# A nanobody interface on a DUF3223 domain

The starting design is a nanobody against a DUF3223 domain-containing protein from Pseudomonadota. All structures and binding outcomes here are computed, and none has been tested experimentally.

Target sequence: MAKAQPIEIAGHEFARKADALAFMKVMLNRYRPGDIVSTVDGAFLVEALKRHPDATSKIGPGVRNFEVRSADYGTQCFWILRTDGSEERFSYKKCV

Starting nanobody: EVKLVESGGGLVQPGGSLRLSCAASGSLSSFGLVGWYRQTPGKQRDLVADIIRSGRTSYGDSVKGRFTISRDNTKNTVYLQMNSLKPEDTAVYYCYGFIRGRGDYWGQGTQVTVSS

Co-folded model of the target and the binder:
């Protein structure tokens, strides 16, 4: 069997990918659509975003803050609010 | 135009308490996030606490359990209740706010000094 690889994000160590996914799922569910993400959770998300396959384009000129918005079927997702006023959605699942 | 103005700083003994206030000149409800940062000379501003529009709060590690952020939208004011103060809490405290689509807003700062 393949050995799980530990993941460290923003000083948090996760024994496996599933643990990091669960942590970020719990984080997302602390918010409602329209909420700005808190500064502490935002700092974590900046570091997670650097692991995204499209990190360079997602970050762009820089991350100002994050927001949570509605998605399909009553779900929600994180949105990047960039320093230039532009915005983009990202999947936290791709950050691991 | 929106401005943030802090008050309530001062000198306090270790173990004491102090309440900072931050008055917003516009509607406080326009801020998706408001909070407090602090800065000592030669260091970066560190997060103390913030509160989002829906009421969720977050705190820097060094102040958890001792400081409480709250807001009163009818008075357009954000409060920081600081209990069990330590000399390490000595800093200039800045009110901070973020308005989606408009950016960051900073107050001018208020000095808190914790000393015998």
């Amino acid at each position: 069997m393949a050995k799980a690889q530990p993941i460290e994000i923003a000083g948090h160590e996760f024994a496996r990918k599933a643990d990091a996914l669960a942590f970020m799922k719990v984080m997302l569910n602390r918010y409602r659509p329209g909420d700005i993400v808190s500064t502490v959770d935002g700092a974590f998300l900046v570091e997670a975003l650097k692991r995204h396959p499209d990190a360079t384009s997602k970050i762009g000129p820089g991350v100002r803050n994050f927001e949570v918005r509605s998605a399909d079927y009553g779900t929600q997702c994180f949105w990047i609010l960039r320093t230039d006023g532009s915005e983009e959605r990202f999947s936290y699942k791709k950050c691991v | 135009e929106v401005k943030l103005v802090e008050s309530g700083g001062g000198l306090v003994q270790p173990g004491g308490s102090l309440r900072l206030s931050c008055a917003a000149s516009g509607s406080l409800s326009s801020f998706g996030l408001v909070g407090w940062y602090r800065q000592t000379p030669g260091k970066q501003r560190d997060l103390v606490a913030d509160i989002i529009r829906s009421g969720r709060t977050s705190y820097g590690d060094s102040v958890k359990g001792r400081f409480t952020i709250s807001r009163d939208n009818t008075k357009n004011t954000v409060y920081l209740q600081m209990n069990s103060l330590k000399p390490e809490d000595t800093a200039v405290y800045y009110c901070y706010g973020f308005i989606r689509g408009r950016g960051d807003y900073w107050g001018q700062g208020t000095q808190v000094t914790v000393s015998s």

Residues are numbered sequentially along each chain, not by an antibody scheme. The binder's CDR2 lies along target R30 to V40, a loop flanked by helical residues. Binder L33 in CDR1 packs on target I36 and S38, and framework L47 on target T39. CDR3 reaches the target's strands, where binder F98 packs, R100 pairs with target E67 and E87, and D104 pairs with target R64.

## CDR2 and the base of CDR3

The first mutant combines S54→P and Y96→L. Binder S54 in CDR2 hydrogen-bonds to target D35, while Y96 in CDR3 only grazes target N65. Given these mutations, the model expects diminished binding, so the starting design remains the running best. Neither new residue holds a steady contact, and binder R53 now lies against target D35 and the like-charged R32. Proline cannot donate a hydrogen bond, a plausible cost, although the two mutations are not separated.

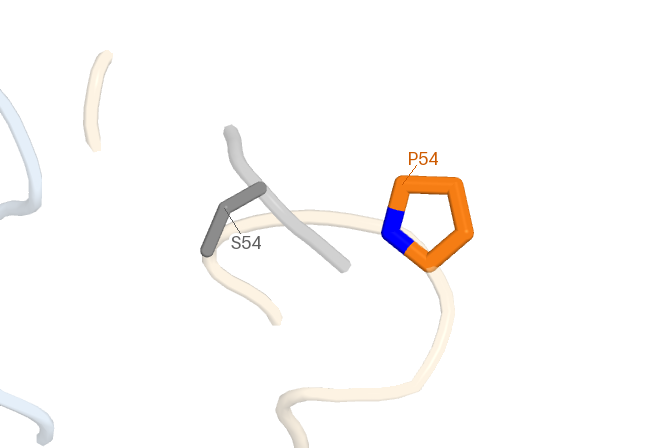
S54→P with the old binder laid onto the new pose, old side chain gray and new orange; target residues, blue in the close-ups, are too distant to be drawn here. In every panel, a dashed line is a polar contact in that particular model; the discussion ignores those that don't recur across predictions.

Next come R56→V and S58→G, both in CDR2. Binder R56 packs on target R30 and Y31 and hydrogen-bonds to the R30 backbone, while S58 packs on target V40. This mutant is predicted to outperform the running best and replaces it. V56 keeps the packing without the hydrogen bond, and G58 scarcely reaches target V40. Removing a positive charge beside target R30 may help, but either mutation could be responsible.

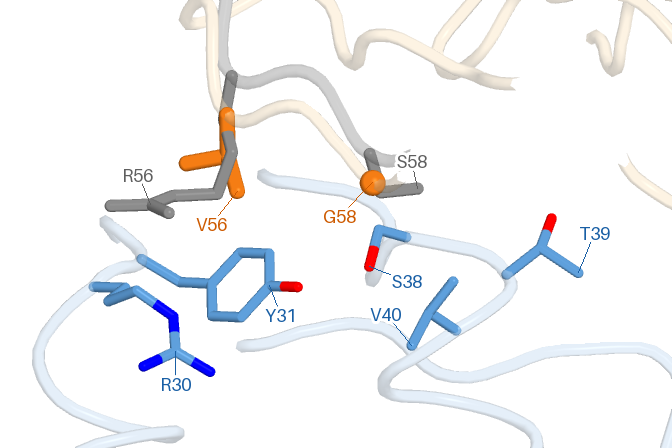
R56→V and S58→G near target R30, Y31, S38, T39 and V40.

## The target's strands and neighboring loop

The binder is next altered by R100→K in CDR3. The arginine packs on target E67 and forms salt bridges with E67 and E87, close to the like-charged R69. The modelled grip tightens, and K100 is carried forward. Lysine keeps those interactions and also packs on target L81. Its slimmer end may fit this crowded, charged patch more comfortably.

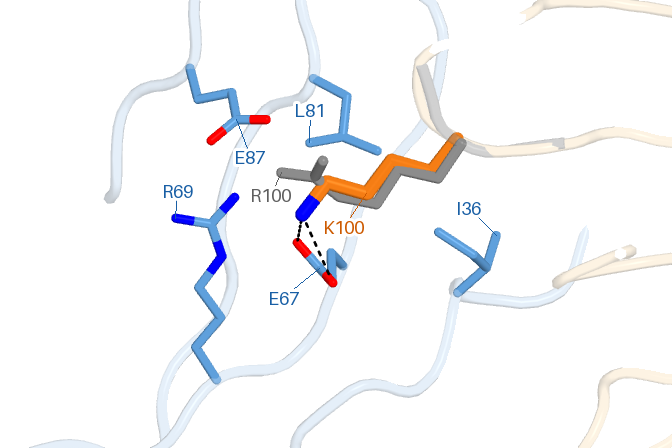
R100→K among target I36, E67, R69, L81 and E87.

L33→F and G58→L are evaluated together. Binder L33 in CDR1 packs on target I36 and S38, and G58 sits at the edge of target V40. The result is a far looser predicted binder than the running best. The model cannot place it reliably on the target. Both mutations add bulk, so crowding is plausible at either position.

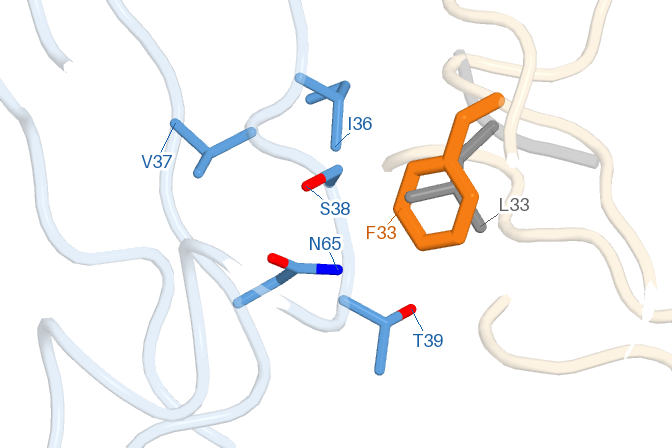
L33→F beside target I36, V37, S38, T39 and N65.

Another mutant pairs I52→Y with F98→T. Binder I52 in CDR2 packs on target Y31, D35 and S38, and F98 in CDR3 on target I36, R64, N65 and L81. With these mutations, the binder is expected to bind much less tightly. Again, no dependable binding arrangement emerges. Tyrosine may overfill one site while threonine underfills the other.

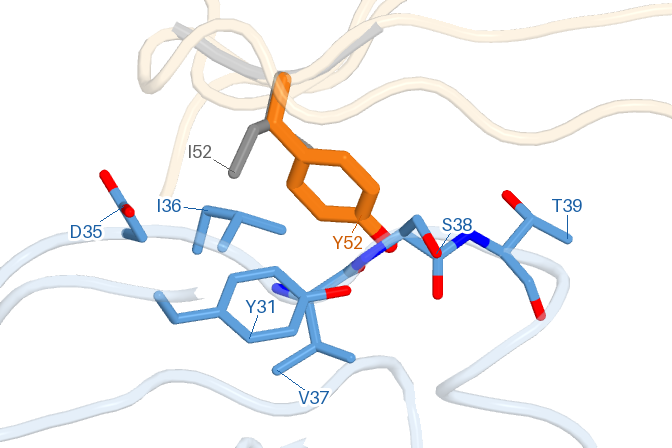
I52→Y, with the mutant laid onto the earlier design's pose, near target Y31 and D35 to T39.

F98→E puts a charge in place of the ring resting on target I36, R64, N65 and L81. In short, the prediction is far worse. E98 forms a salt bridge with target R64 and a hydrogen bond to N65, but the ring's packing disappears, and binder K100 loses target L81 and E87. The polar gains apparently cannot repay the loss of cover over a partly hydrophobic patch.

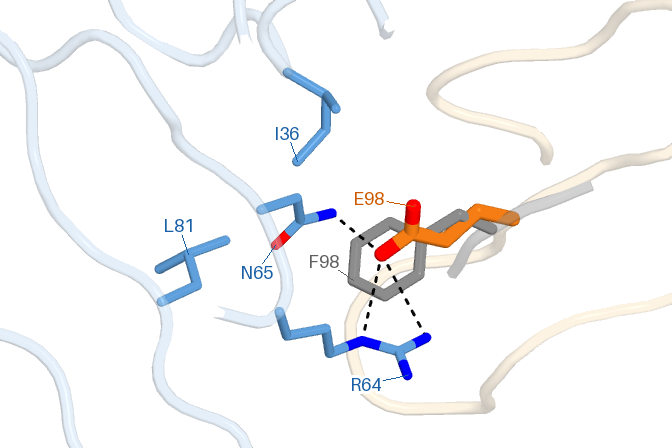
F98→E facing target I36, R64, N65 and L81.

V56→A shortens a CDR2 side chain that packs on target Y31 in the running best. Given this mutation, the model expects weaker binding. A56 has no steady contact, and binder K100 loses its salt bridge to target E87. In this setting, alanine seems too short to reach the tyrosine.

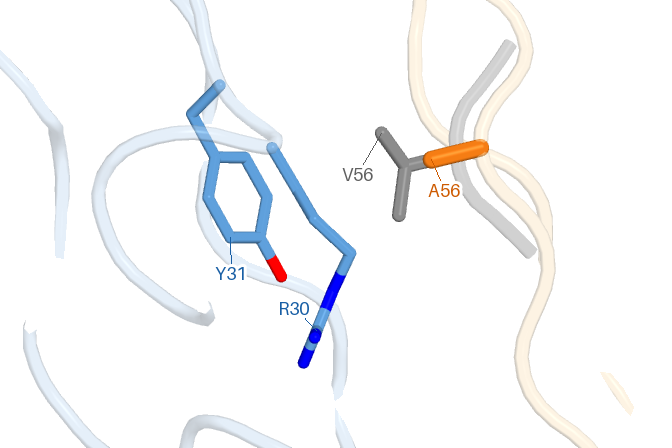
V56→A beside target R30 and Y31.

F98→T is now assessed alone, again removing the ring from target I36, R64, N65 and L81. The mutant is predicted to underperform the running best. T98 makes no lasting contact, and binder K100 comes off target L81, suggesting that the ring also supports its neighbor's packing. The loss is smaller than with I52→Y included, which implies that Y52 added harm of its own.

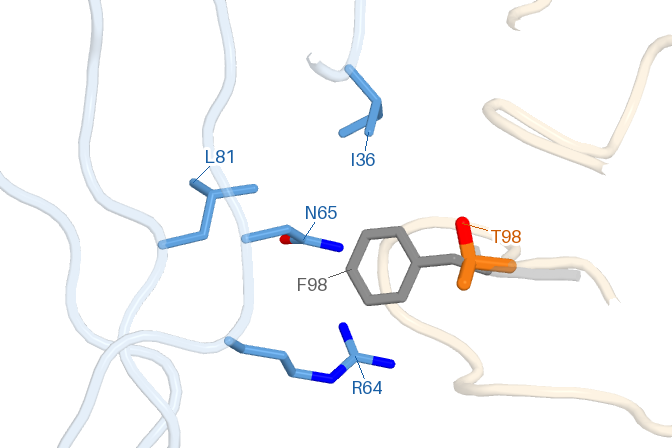
F98→T facing target I36, R64, N65 and L81.

## CDR2 around target D35

The binder is altered by S54→M, replacing the serine that hydrogen-bonds to target D35. Its predicted grip loosens. M54 merely packs on the aspartate, and binder L33 loses contact with target S38. As with proline, the likely problem is a nonpolar side chain where a carboxylate favors a donor.

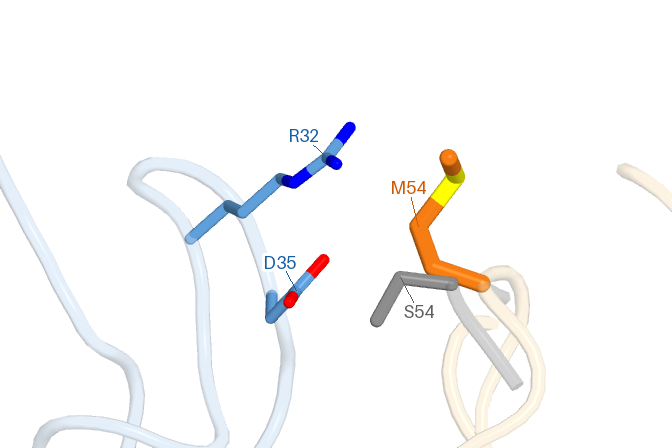
S54→M near target R32 and D35.

I52→S is evaluated next, at the position packing on target Y31, D35 and S38. The result is a tighter predicted binder, which becomes the running best. S52 still touches target Y31 and D35 and adds a hydrogen bond to D35. Binder R53 gains hydrogen bonds to the target's G34 backbone and to D35, and binder D50 packs on target S38, although K100 loses target E87. The smaller residue probably lets CDR2 settle closer to the loop.

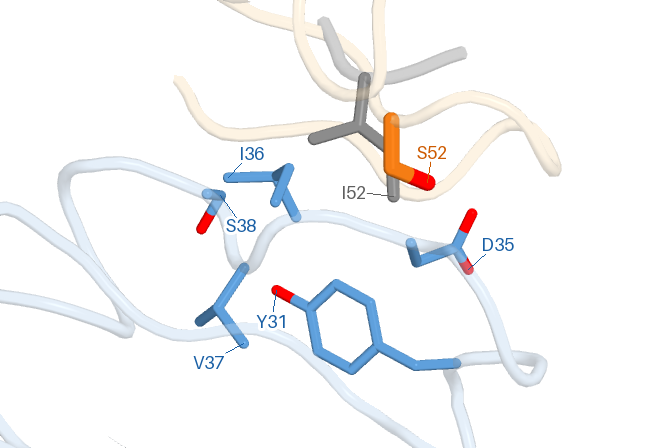
I52→S against target Y31, D35, I36, V37 and S38.

V56→A returns with S52 in place, where the valine packs on both target R30 and Y31. This time the binder is expected to bind about as tightly, and V56 stays. Alanine keeps both contacts, and binder K100 regains target E87. A more closely seated CDR2 could explain why the short side chain now suffices.

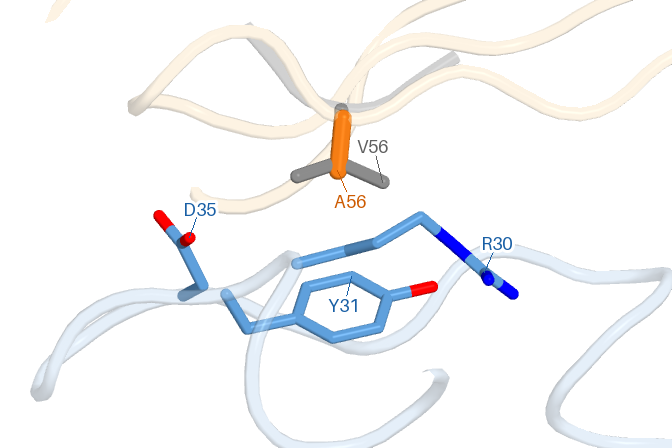
V56→A near target R30, Y31 and D35.

## Across the binding face

Y59→F removes a hydroxyl from a CDR2 residue that only brushes target V40. In a word, the prediction is neutral, and Y59 stays. F59 is equally peripheral, so the hydroxyl probably contributes little.

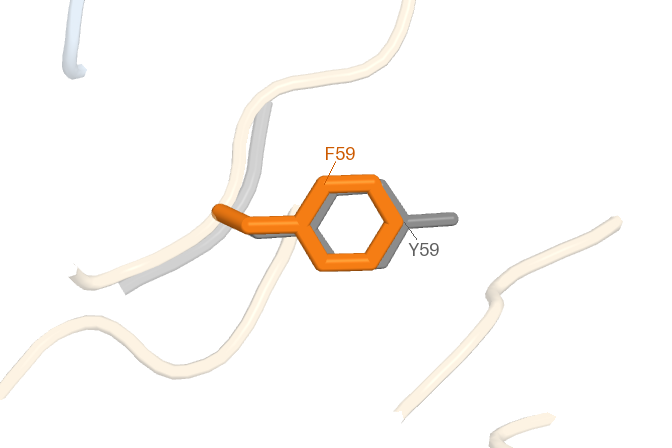
Y59→F, with no target residue close enough to be drawn.

F98→Y adds a hydroxyl to the ring lying on target I36, R64, N65 and L81. The model expects essentially unaltered binding, and F98 is retained. Y98 keeps all of these contacts except L81. Binder K100 regains target E87, while S52 loses target Y31 and the R53 backbone loses its bond to target D35. Either aromatic ring appears to cover the patch adequately.

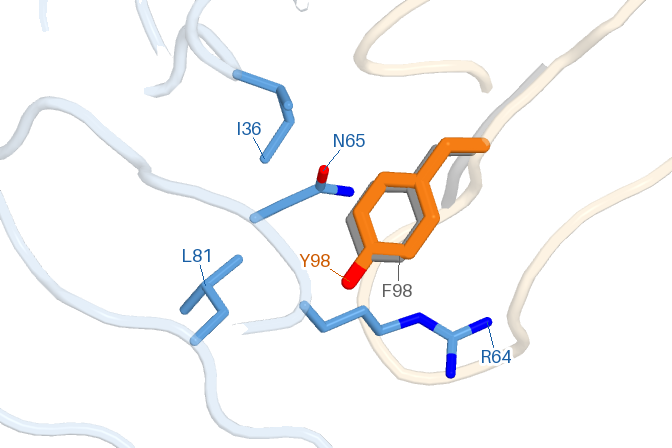
F98→Y facing target I36, R64, N65 and L81.

L33→G and D50→E are assessed together. Binder L33 packs on target I36, while D50 in CDR2 touches target S38 and hydrogen-bonds to the side chain and backbone of T39. The mutant is predicted to fall far below the running best. G33 hardly reaches target I36, whereas E50 keeps the hydrogen bonds. Binder S52 loses target Y31, and R53 loses target G34. Lost leucine packing or displacement by the longer glutamate could each be responsible.

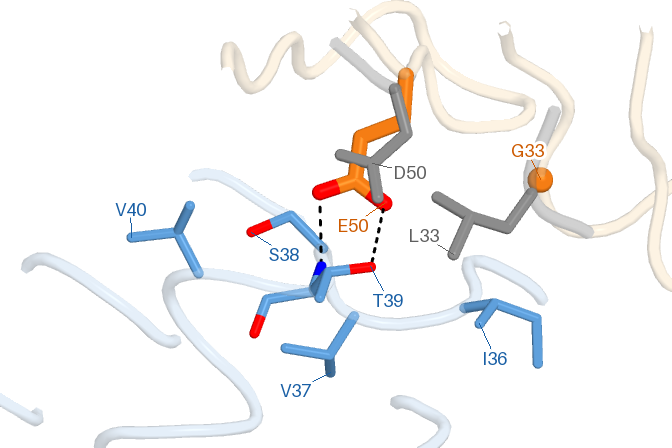
D50→E and L33→G along target I36, V37, S38, T39 and V40.

The binder is then altered by S52→V and V56→T. S52 touches target Y31 and hydrogen-bonds to D35, and V56 packs on target R30 and Y31. The modelled grip stays about the same, so neither mutation is kept. V52 gives up the hydrogen bond but reaches target S38, while T56 keeps the packing and bonds to the target's R30 backbone. Binder R53 loses its hydrogen bonds, F98 loses target L81, and K100 regains target E87. Gains and losses may roughly cancel.

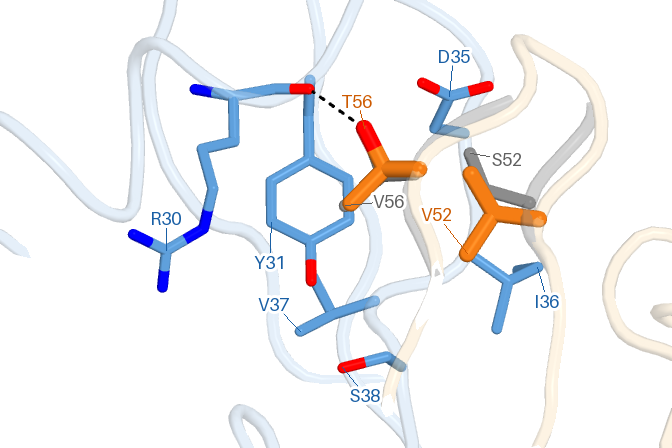
S52→V and V56→T near target R30, Y31 and D35 to S38.

V56→L lengthens the side chain resting on target R30 and Y31. The result is a looser predicted binder, and V56 stays. L56 retains that packing, but binder S52 loses target Y31 and the R53 backbone loses its bond to target D35. The extra bulk may hold CDR2 away from the loop.

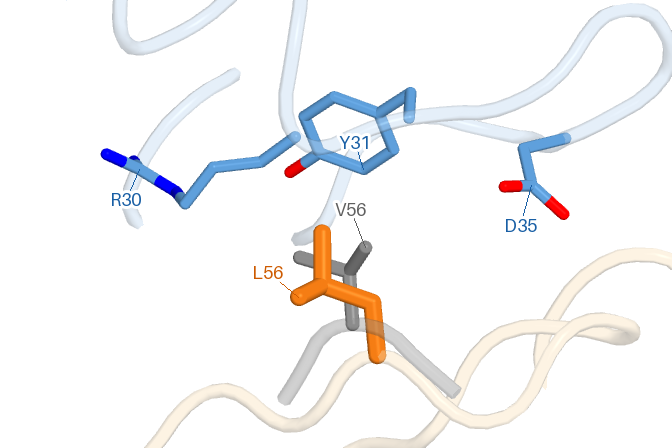
V56→L near target R30, Y31 and D35.

## The whole interface

The overall best design carries I52→S, R56→V, S58→G and R100→K. It is predicted to bind far better than the starting design, with a confidently modelled interface.

Final nanobody: EVKLVESGGGLVQPGGSLRLSCAASGSLSSFGLVGWYRQTPGKQRDLVADISRSGVTGYGDSVKGRFTISRDNTKNTVYLQMNSLKPEDTAVYYCYGFIKGRGDYWGQGTQVTVSS

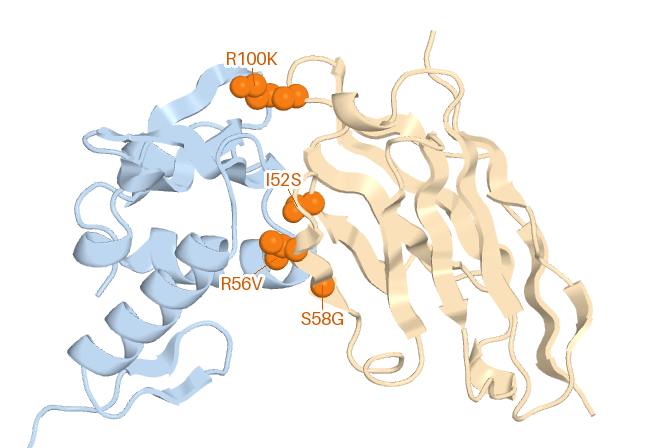
The final complex, with the target pale blue, the binder pale orange and side chains that differ from the start as orange spheres.

Along the target's loop, the predictions favor a compact CDR2. Serines at binder positions 52 and 54 supply hydrogen bonds to target D35, and a small, uncharged residue at 56 rests on target R30 and Y31. Valine at 52 is tolerated together with threonine at 56. Binder L33 against target I36 and D50 against target T39 appear worth keeping, although neither was mutated alone.

On the strands, the predictions favor an aromatic ring at binder position 98 and lysine at 100, paired with target E67. The salt bridge to target E87 comes and goes without tracking the outcome. Binder D104 pairs with target R64 in both the starting and final designs but was never varied.

The predictions disfavor a small polar or acidic residue at binder position 98, methionine at 54, leucine at 56 and probably tyrosine at 52. Proline at 54 and added bulk at 33 or 58 are also suspect, though they were seen only in double mutants.